User: A tryptophan flanked by nonpolar and acidic side chains marks this site on a dioxygenase from Neisseriaceae.

The target is: MSELTDYFRNEAPGAAAETLDFWLHECSLDEAPTAVEVAEWQAVFAARGGKFLRLAEQCRQWLAEEGA

The starting minibinder, 92 residues long, is: NSKALSRAERRKLLKRRFRDFSEGVFSEEYLKSVLKRGAREHPGIKSEEEFVEYARRELRKKSDDPELIETFLDELGPHLYTIYLRRKDRLQ

Folding the sequences together gives this model.
């Protein structure tokens, strides 16, 4: 059970976008997210659809770059 | 959608902004301690608003400038909240 993933499941598009950008690019106060975590976020955004599809694509791109 | 800044430029802007707020007002070490204590001692916080109230109380211990504290929390409070949530996940 992940409270952070639940945050992304329930948050409005604008706040979710800002929070995702923080976690993918600027999380100096904590360890970087894991590939498992980002994959969970991608799945959440894909399921929400609409404006969230761009956020799912950001997760996919991050996973491709960090996994290489 | 029109993008004013490239992805790389956005990363630099966010990174610089975060570092300035963290280094110039509240140290990264101190903020990490606030987050760690919050997750360990206050796991019952259930909303961003409740978390911001906790964080405000902690930040008042380091600064007596209420405008500075509120500006910081308006800008970074939501991000600090999601770090708090992630730390709770690790504590189960």
């Amino acid at each position: 059970m992940s409270e952070l993933t639940d945050y992304f499941r329930n948050e409005a598009p604008g706040a979710a976008a800002e929070t995702l950008d923080f976690w993918l690019h600027e999380c100096s106060l904590d360890e970087a997210p894991t590939a498992v975590e980002v994959a969970e976020w991608q799945a959440v955004f894909a399921a929400r659809g609409g404006k969230f599809l761009r956020l799912a694509e950001q997760c996919r791109q991050w996973l491709a770059e960090e996994g290489a | 959608n029109s993008k004013a800044l490239s992805r790389a430029e956005r990363r630099k802007l966010l990174k610089r902004r975060f570092r300035d707020f963290s280094e110039g007002v509240f140290s990264e070490e101190y903020l990490k301690s606030v987050l760690k204590r919050g997750a360990r001692e206050h796991p019952g916080i259930k909303s961003e608003e409740e978390f911001v109230e906790y964080a405000r109380r902690e930040l008042r211990k380091k600064s007596d400038d209420p405008e500075l504290i509120e500006t910081f929390l308006d800008e970074l409070g939501p991000h600090l909240y999601t770090i708090y949530l992630r730390r709770k996940d690790r504590l189960q």

How do they meet?

Model: Binder helix 4 lies against that tryptophan, target W23, while helices 1 and 2 cover target L29. All structures and binding effects here come from computation rather than measurement. Each mutant is built on and compared with the baseline, the best design so far.

User: Binder L31 touches target L29, I83 touches F22, W23, L29 and D30, and L85 touches E3, L4 and Y7. Does L31F+I83V+L85F improve, impair or maintain binding?

Model: It likely impairs binding greatly, and no reliable complex emerges. The two new rings may crowd the interface, though no swap is isolated.

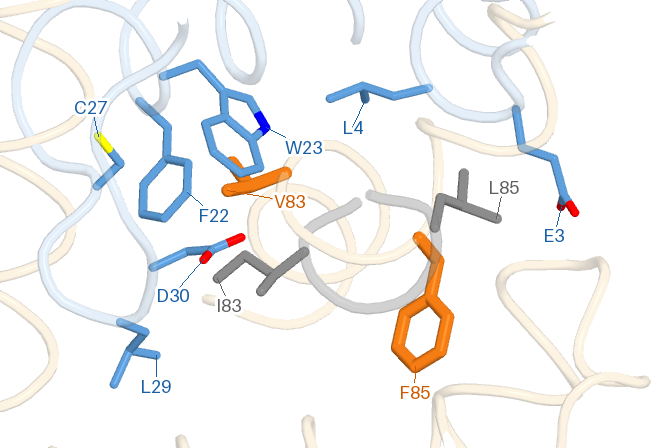
I83V+L85F is overlaid on the baseline pose near target L4, F22 and W23, with old side chains gray, new ones orange and target residues blue. Each close-up shows one of several predicted models, with close polar atoms joined by dashes; the text goes by what most predictions agree on, which may be fewer bonds.

User: Binder K15 meets target E26, and T82 hydrogen-bonds to target W23 amid L4, Y7 and T19. Is K15N+T82E+I83T beneficial, detrimental or neutral?

Model: Strongly detrimental in prediction, with the binder's placement uncertain. Adding charge and polarity against a largely nonpolar patch is a plausible cause.

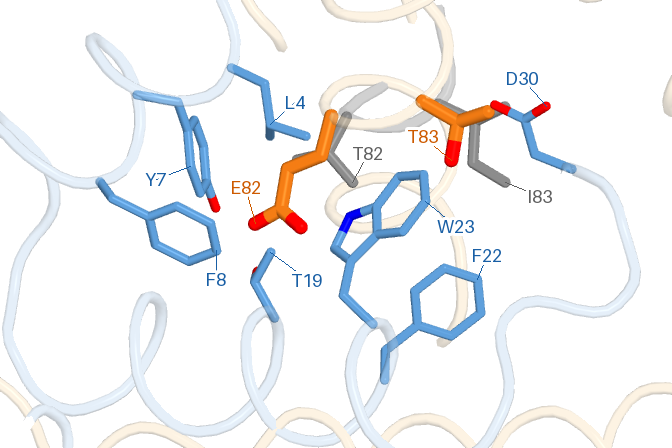
T82E+I83T is laid onto the baseline pose near target Y7, T19 and W23.

User: Binder K46, in a loop, has no lasting target contact. Would K46S make a poorer binder?

Model: Yes, a far poorer one is predicted, with no dependable docking. The contacts do not explain this.

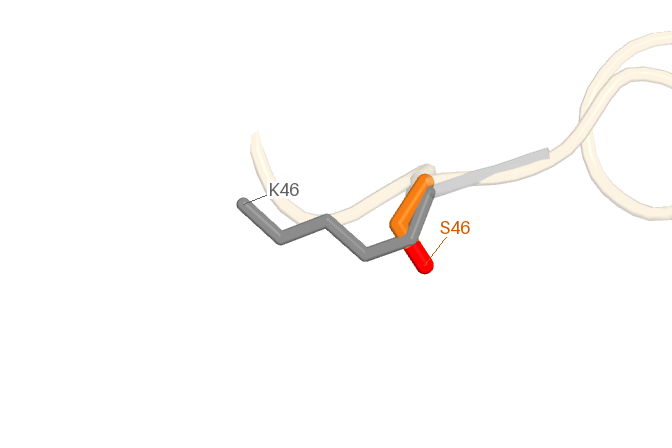
K46S is overlaid on the baseline pose, with no target residue near enough to draw.

User: Estimate the effect of K15R, where the binder's lysine rests against target E26.

Model: It likely maintains binding, so the baseline stays. Arginine leans on target S28 instead, and keeping a long, positive side chain may suffice.

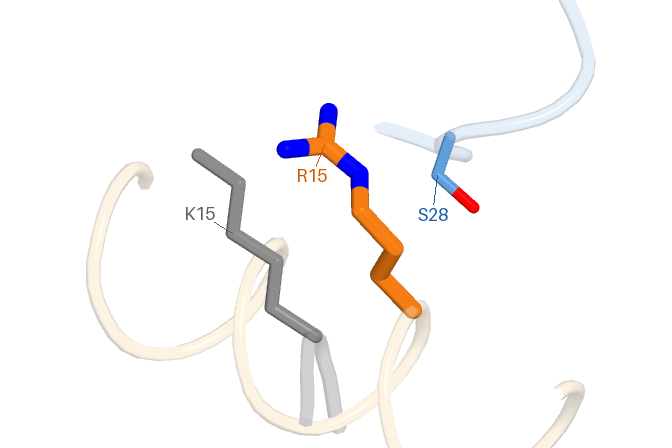
K15R appears beside target S28, with the old binder laid onto the new pose.

User: Binder L35 sits against target L29, L80 grazes it, and R87 grazes both it and D30. Choose a label for L35V+L80T+R87Y.

Model: Detrimental, as modelled. Binder T80 still skims target L29, but V35 and Y87 hold no contact. Thinner cover over that leucine may contribute.

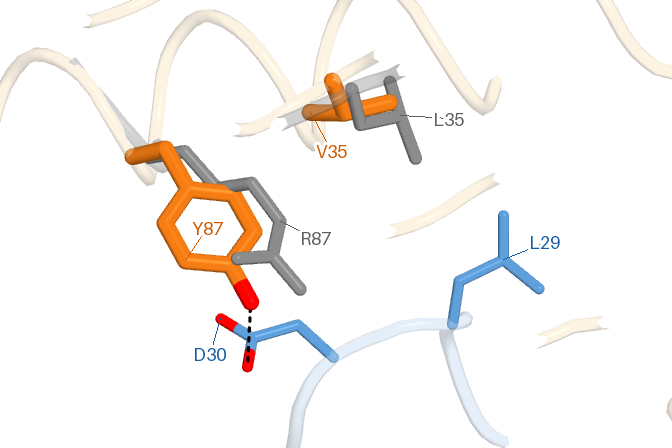
L35V+R87Y is shown with target L29 and D30.

User: Binder R11 brushes target E26, while T82 and L85 share target L4 and Y7. Suppose R11N+T82V+L85I is present. Is binding poorer?

Model: Yes, it is expected to be much poorer, and no convincing arrangement is found. Valine lacks the hydroxyl that bonds to target W23, one possible cause.

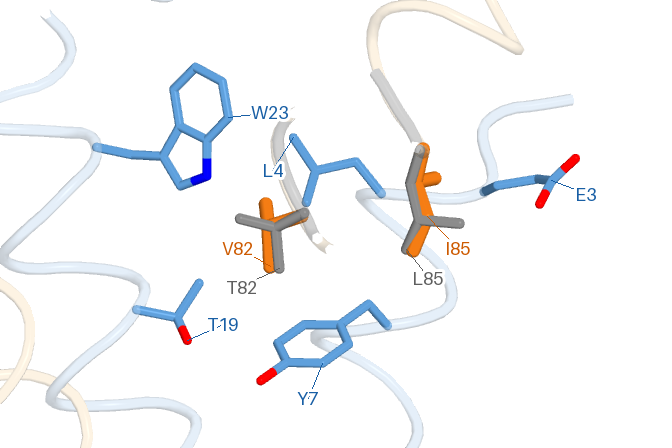
T82V+L85I is superimposed on the baseline pose near target L4, Y7 and W23.

User: Binder H79 touches target F22, and D89 hydrogen-bonds to target S2 and the backbone of E3 and L4, beside binder L85. Estimate the effect of H79E+L85F+D89T.

Model: It likely impairs binding severely, leaving the pose unsettled. The aspartate seems to cap the target's first helix, which threonine may do poorly, but any of the swaps could matter.

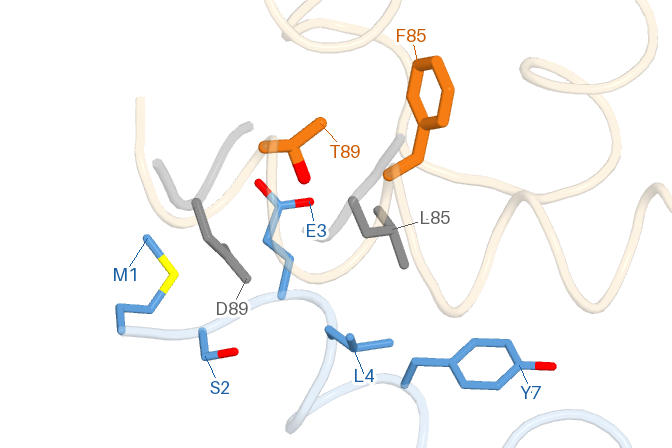
L85F+D89T is laid onto the baseline pose near target S2, E3 and L4.

User: Binder R10, in helix 1, has no regular target partner. Which label fits R10P?

Model: Strongly detrimental, by prediction. Proline brushes target E26, and binder D89 loses its bonds to target S2 and the L4 backbone. Proline may distort helix 1 and shift the binder.

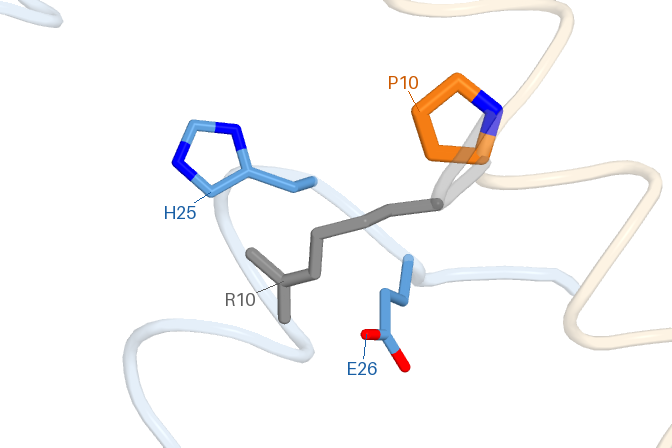
R10P appears near target H25 and E26, with the old binder laid onto the new pose.

User: Binder T82 bonds to target W23. Would T82V alone weaken binding?

Model: Yes, predicted binding is far weaker. Valine keeps target Y7 and T19 but loses L4 and W23, while binder R87 gains a salt bridge to target D30. Valine nearly matches threonine in shape, which points to the missing hydroxyl.

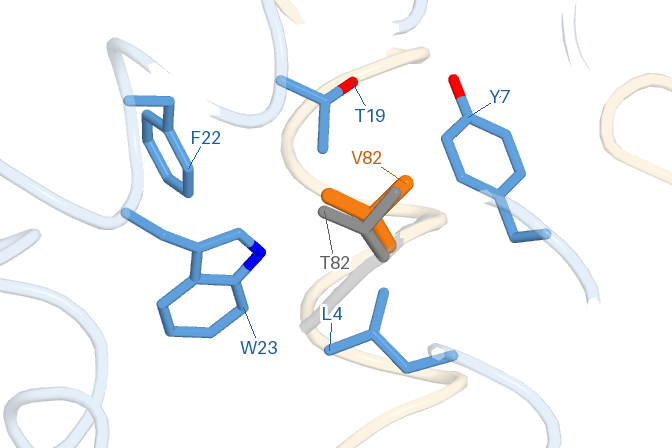
T82V is shown among target L4, Y7, T19 and W23.

User: Binder E28 and I83 both meet target L29, and L85 meets target L4. Does E28A+I83A+L85M improve, impair or maintain binding?

Model: It likely impairs it greatly, with no trustworthy pose. Alanine at 83 may leave a hollow beside target F22 and W23, though its share is unknown.

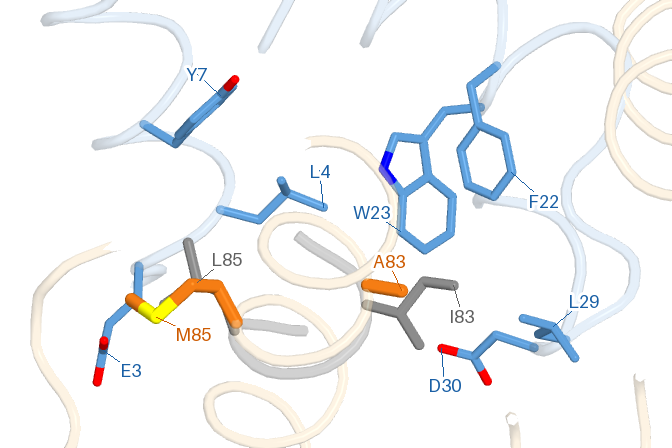
I83A+L85M is overlaid on the baseline pose near target L4, F22 and W23.

User: Binder Y81 and T82 touch target Y7. Binder R86 lies against target L4 and W23, salt-bridges D30 and E37, and bonds to the E31 and A32 backbone. Label Y81I+T82H+R86W.

Model: Highly detrimental, as computed, and the docking is unresolved. Tryptophan cannot reproduce arginine's charged network, and histidine may be too bulky at 82.

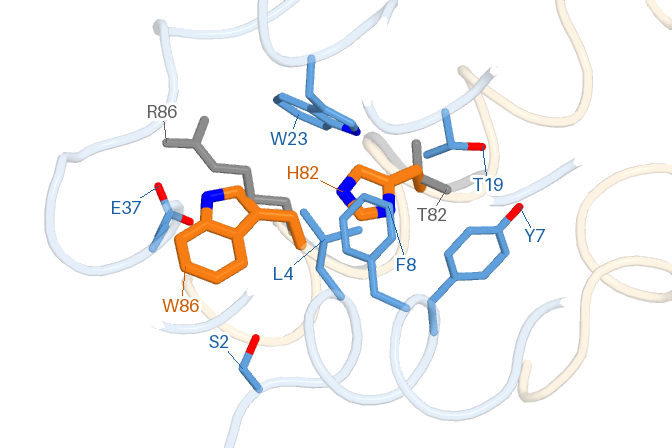
T82H+R86W is laid onto the baseline pose near target L4, W23 and E37.

User: Suppose T82I replaces the threonine beside target W23. Is the binder poorer?

Model: Yes, far poorer in prediction, without a credible complex. Isoleucine has no hydroxyl and may also overfill the space.

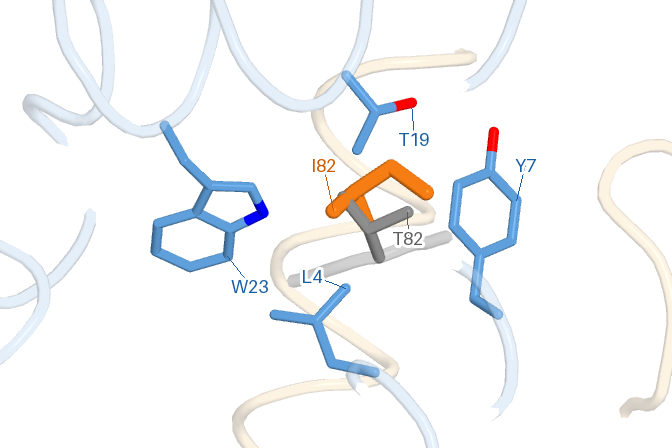
T82I is shown with target L4, Y7, T19 and W23.

User: Binder R10 lacks a stable contact, K15 touches target E26, and K88 salt-bridges target E3. Estimate the effect of R10K+K15R+K88R.

Model: It likely impairs binding. Binder R15, R87 and R88 bridge to target E26, D30 and E3 respectively, and K10 stays free. However, binder Y81 leaves target Y7 and D89 loses its bonds to target S2 and L4, losses that may outweigh the added bridges.

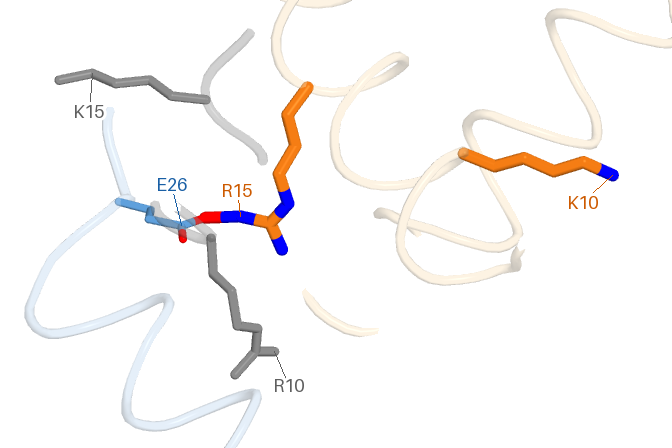
R10K+K15R appears with target E26, the old binder laid onto the new pose.

User: Binder K15 meets target E26, R87 skims L29 and D30, and K88 pairs with E3. Is K15R+R87Q+K88E beneficial, detrimental or neutral?

Model: Detrimental, the prediction says. Binder R15 and Q87 keep those contacts and R11 gains a bridge to target E66, but E88 loses target E3 and D89 its bond to target L4. Repulsion between the glutamates at binder 88 and target 3 may contribute.

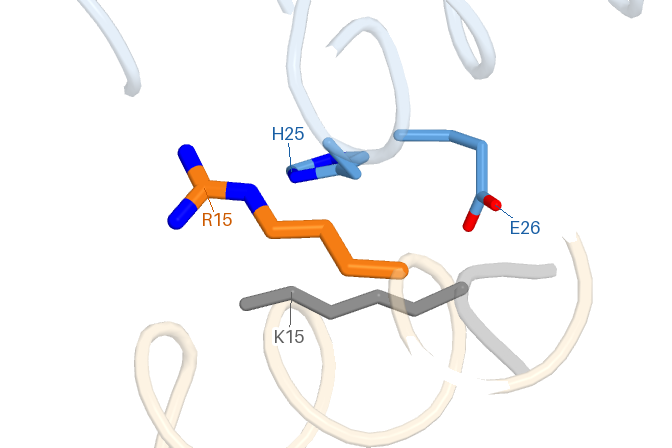
K15R is shown beside target H25 and E26.

User: Binder H79 rests on target F22. Would H79I make a poorer binder?

Model: No, a better one is predicted, and this mutant becomes the baseline. Isoleucine also lies against target F22, and a fully nonpolar side chain probably suits that ring better.

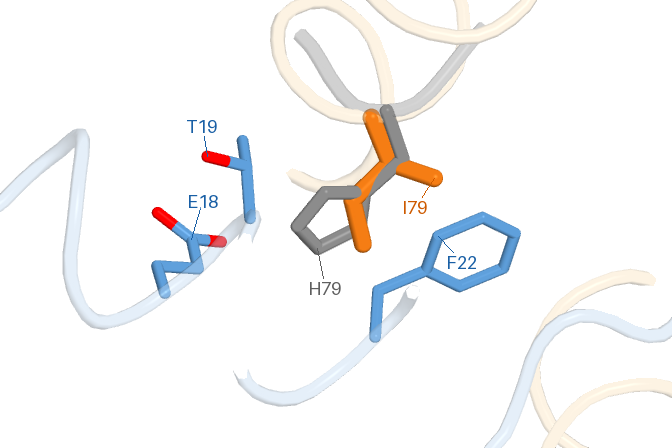
H79I is shown with target E18, T19 and F22.

User: Binder D89 bonds to target S2 and the adjoining backbone. Estimate the effect of D89E.

Model: It likely impairs binding greatly, and no reliable placement remains. The charge is unchanged, so the extra carbon probably spoils the hydrogen-bond geometry.

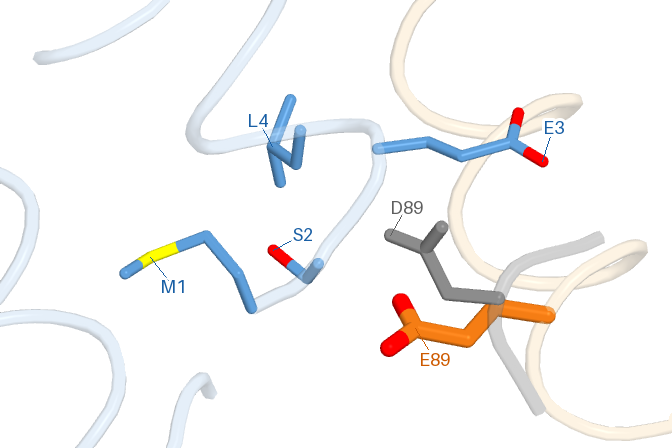
D89E is shown with target S2, E3 and L4.

User: Binder N1 has no fixed partner, R7 salt-bridges target E66, and T82 bonds to target W23. Choose a label for N1M+R7K+T82A.

Model: Strongly detrimental, as modelled. Binder M1 and K7 make no lasting contact, and A82 touches only target W23, without the hydrogen bond. That fits the other swaps at 82, though the lost bridge may also count.

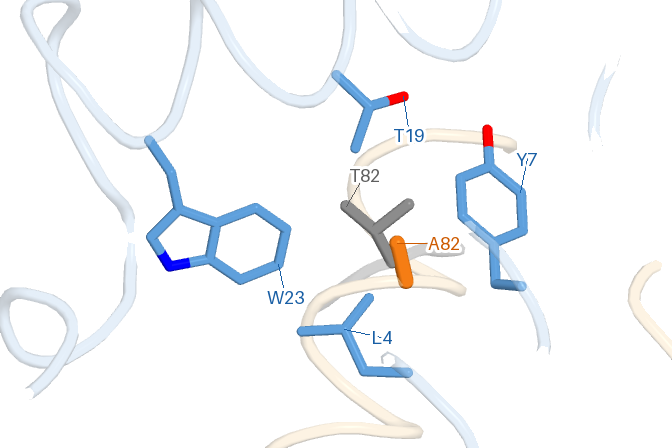
T82A is shown among target L4, Y7, T19 and W23.

User: Binder R90 salt-bridges target D30 and E31. Would R90H weaken binding?

Model: No, it is expected to be about as good as before, and the baseline keeps R90. Histidine only grazes target E37, suggesting those bridges are dispensable.

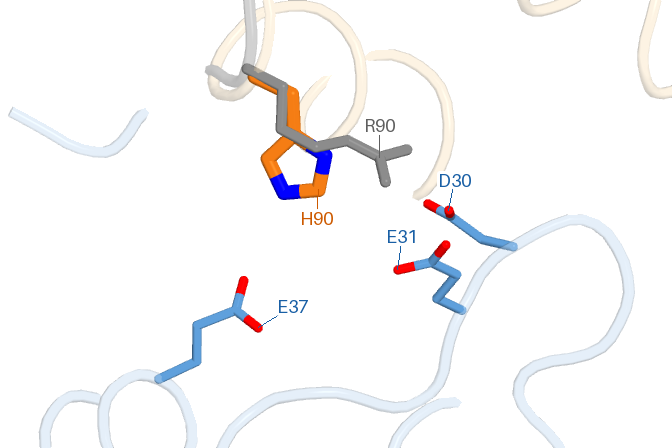
R90H is shown with target D30, E31 and E37.

User: Binder I83 touches target F22, W23, L29 and D30, Y84 has no consistent contact, and R87 now bonds to the target's L29 backbone. Does I83V+Y84F+R87Q improve, impair or maintain binding?

Model: It likely improves it, and becomes the baseline. Binder V83 keeps all but target D30, which Q87 now hydrogen-bonds, and F84 stays off the target. Binder R7 also gains contact with target H25, and K46 a bridge to target E3. The fit around D30 may be better, but no swap earns sole credit: I83V and R87Q each occur in poorer mutants too.

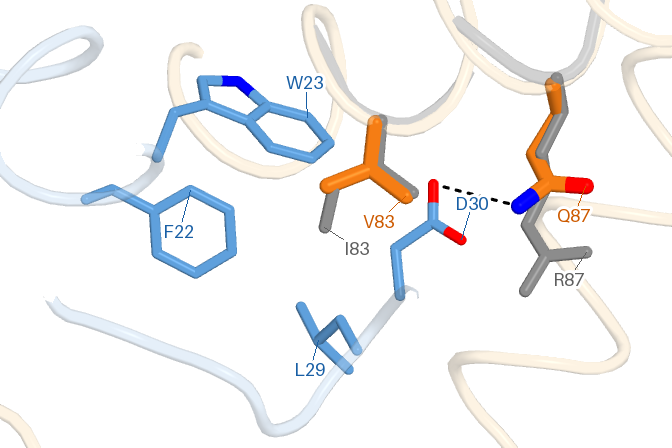
I83V+R87Q is shown with target F22, W23, L29 and D30.

User: Which design is best overall?

Model: The best predicted binder carries H79I+I83V+Y84F+R87Q: NSKALSRAERRKLLKRRFRDFSEGVFSEEYLKSVLKRGAREHPGIKSEEEFVEYARRELRKKSDDPELIETFLDELGPILYTVFLRQKDRLQ

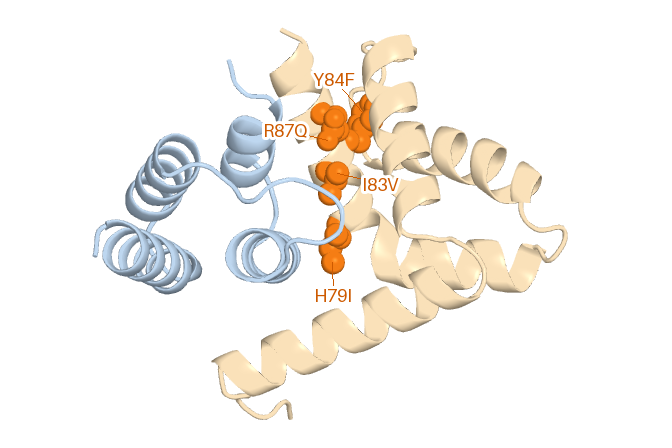
The whole final complex shows the target pale blue, the binder pale orange and side chains changed from the start as orange spheres.

User: What does this target want from a binder?

Model: The predictions favor an interface carried by helix 4, with precisely sized polar anchors: threonine at 82 bonding to target W23, and aspartate at 89 bonding to target S2 and the nearby backbone. Arginine at 86, bridging target D30 and E37, and a positive residue at 88, facing target E3, also look useful, though both change only in combinations.

Around these, they favor aliphatic side chains: isoleucine at 79 on target F22, valine or isoleucine at 83 on target W23, leucine at 85 on target L4 and Y7, and leucines at 31 and 35 near target L29. Binder positions 15, 87 and 90 allow some variation. The predictions argue against replacing binder T82, lengthening D89, putting proline at 10 or, for unclear reasons, serine at 46. Extra salt bridges do not appear to make up for lost anchors.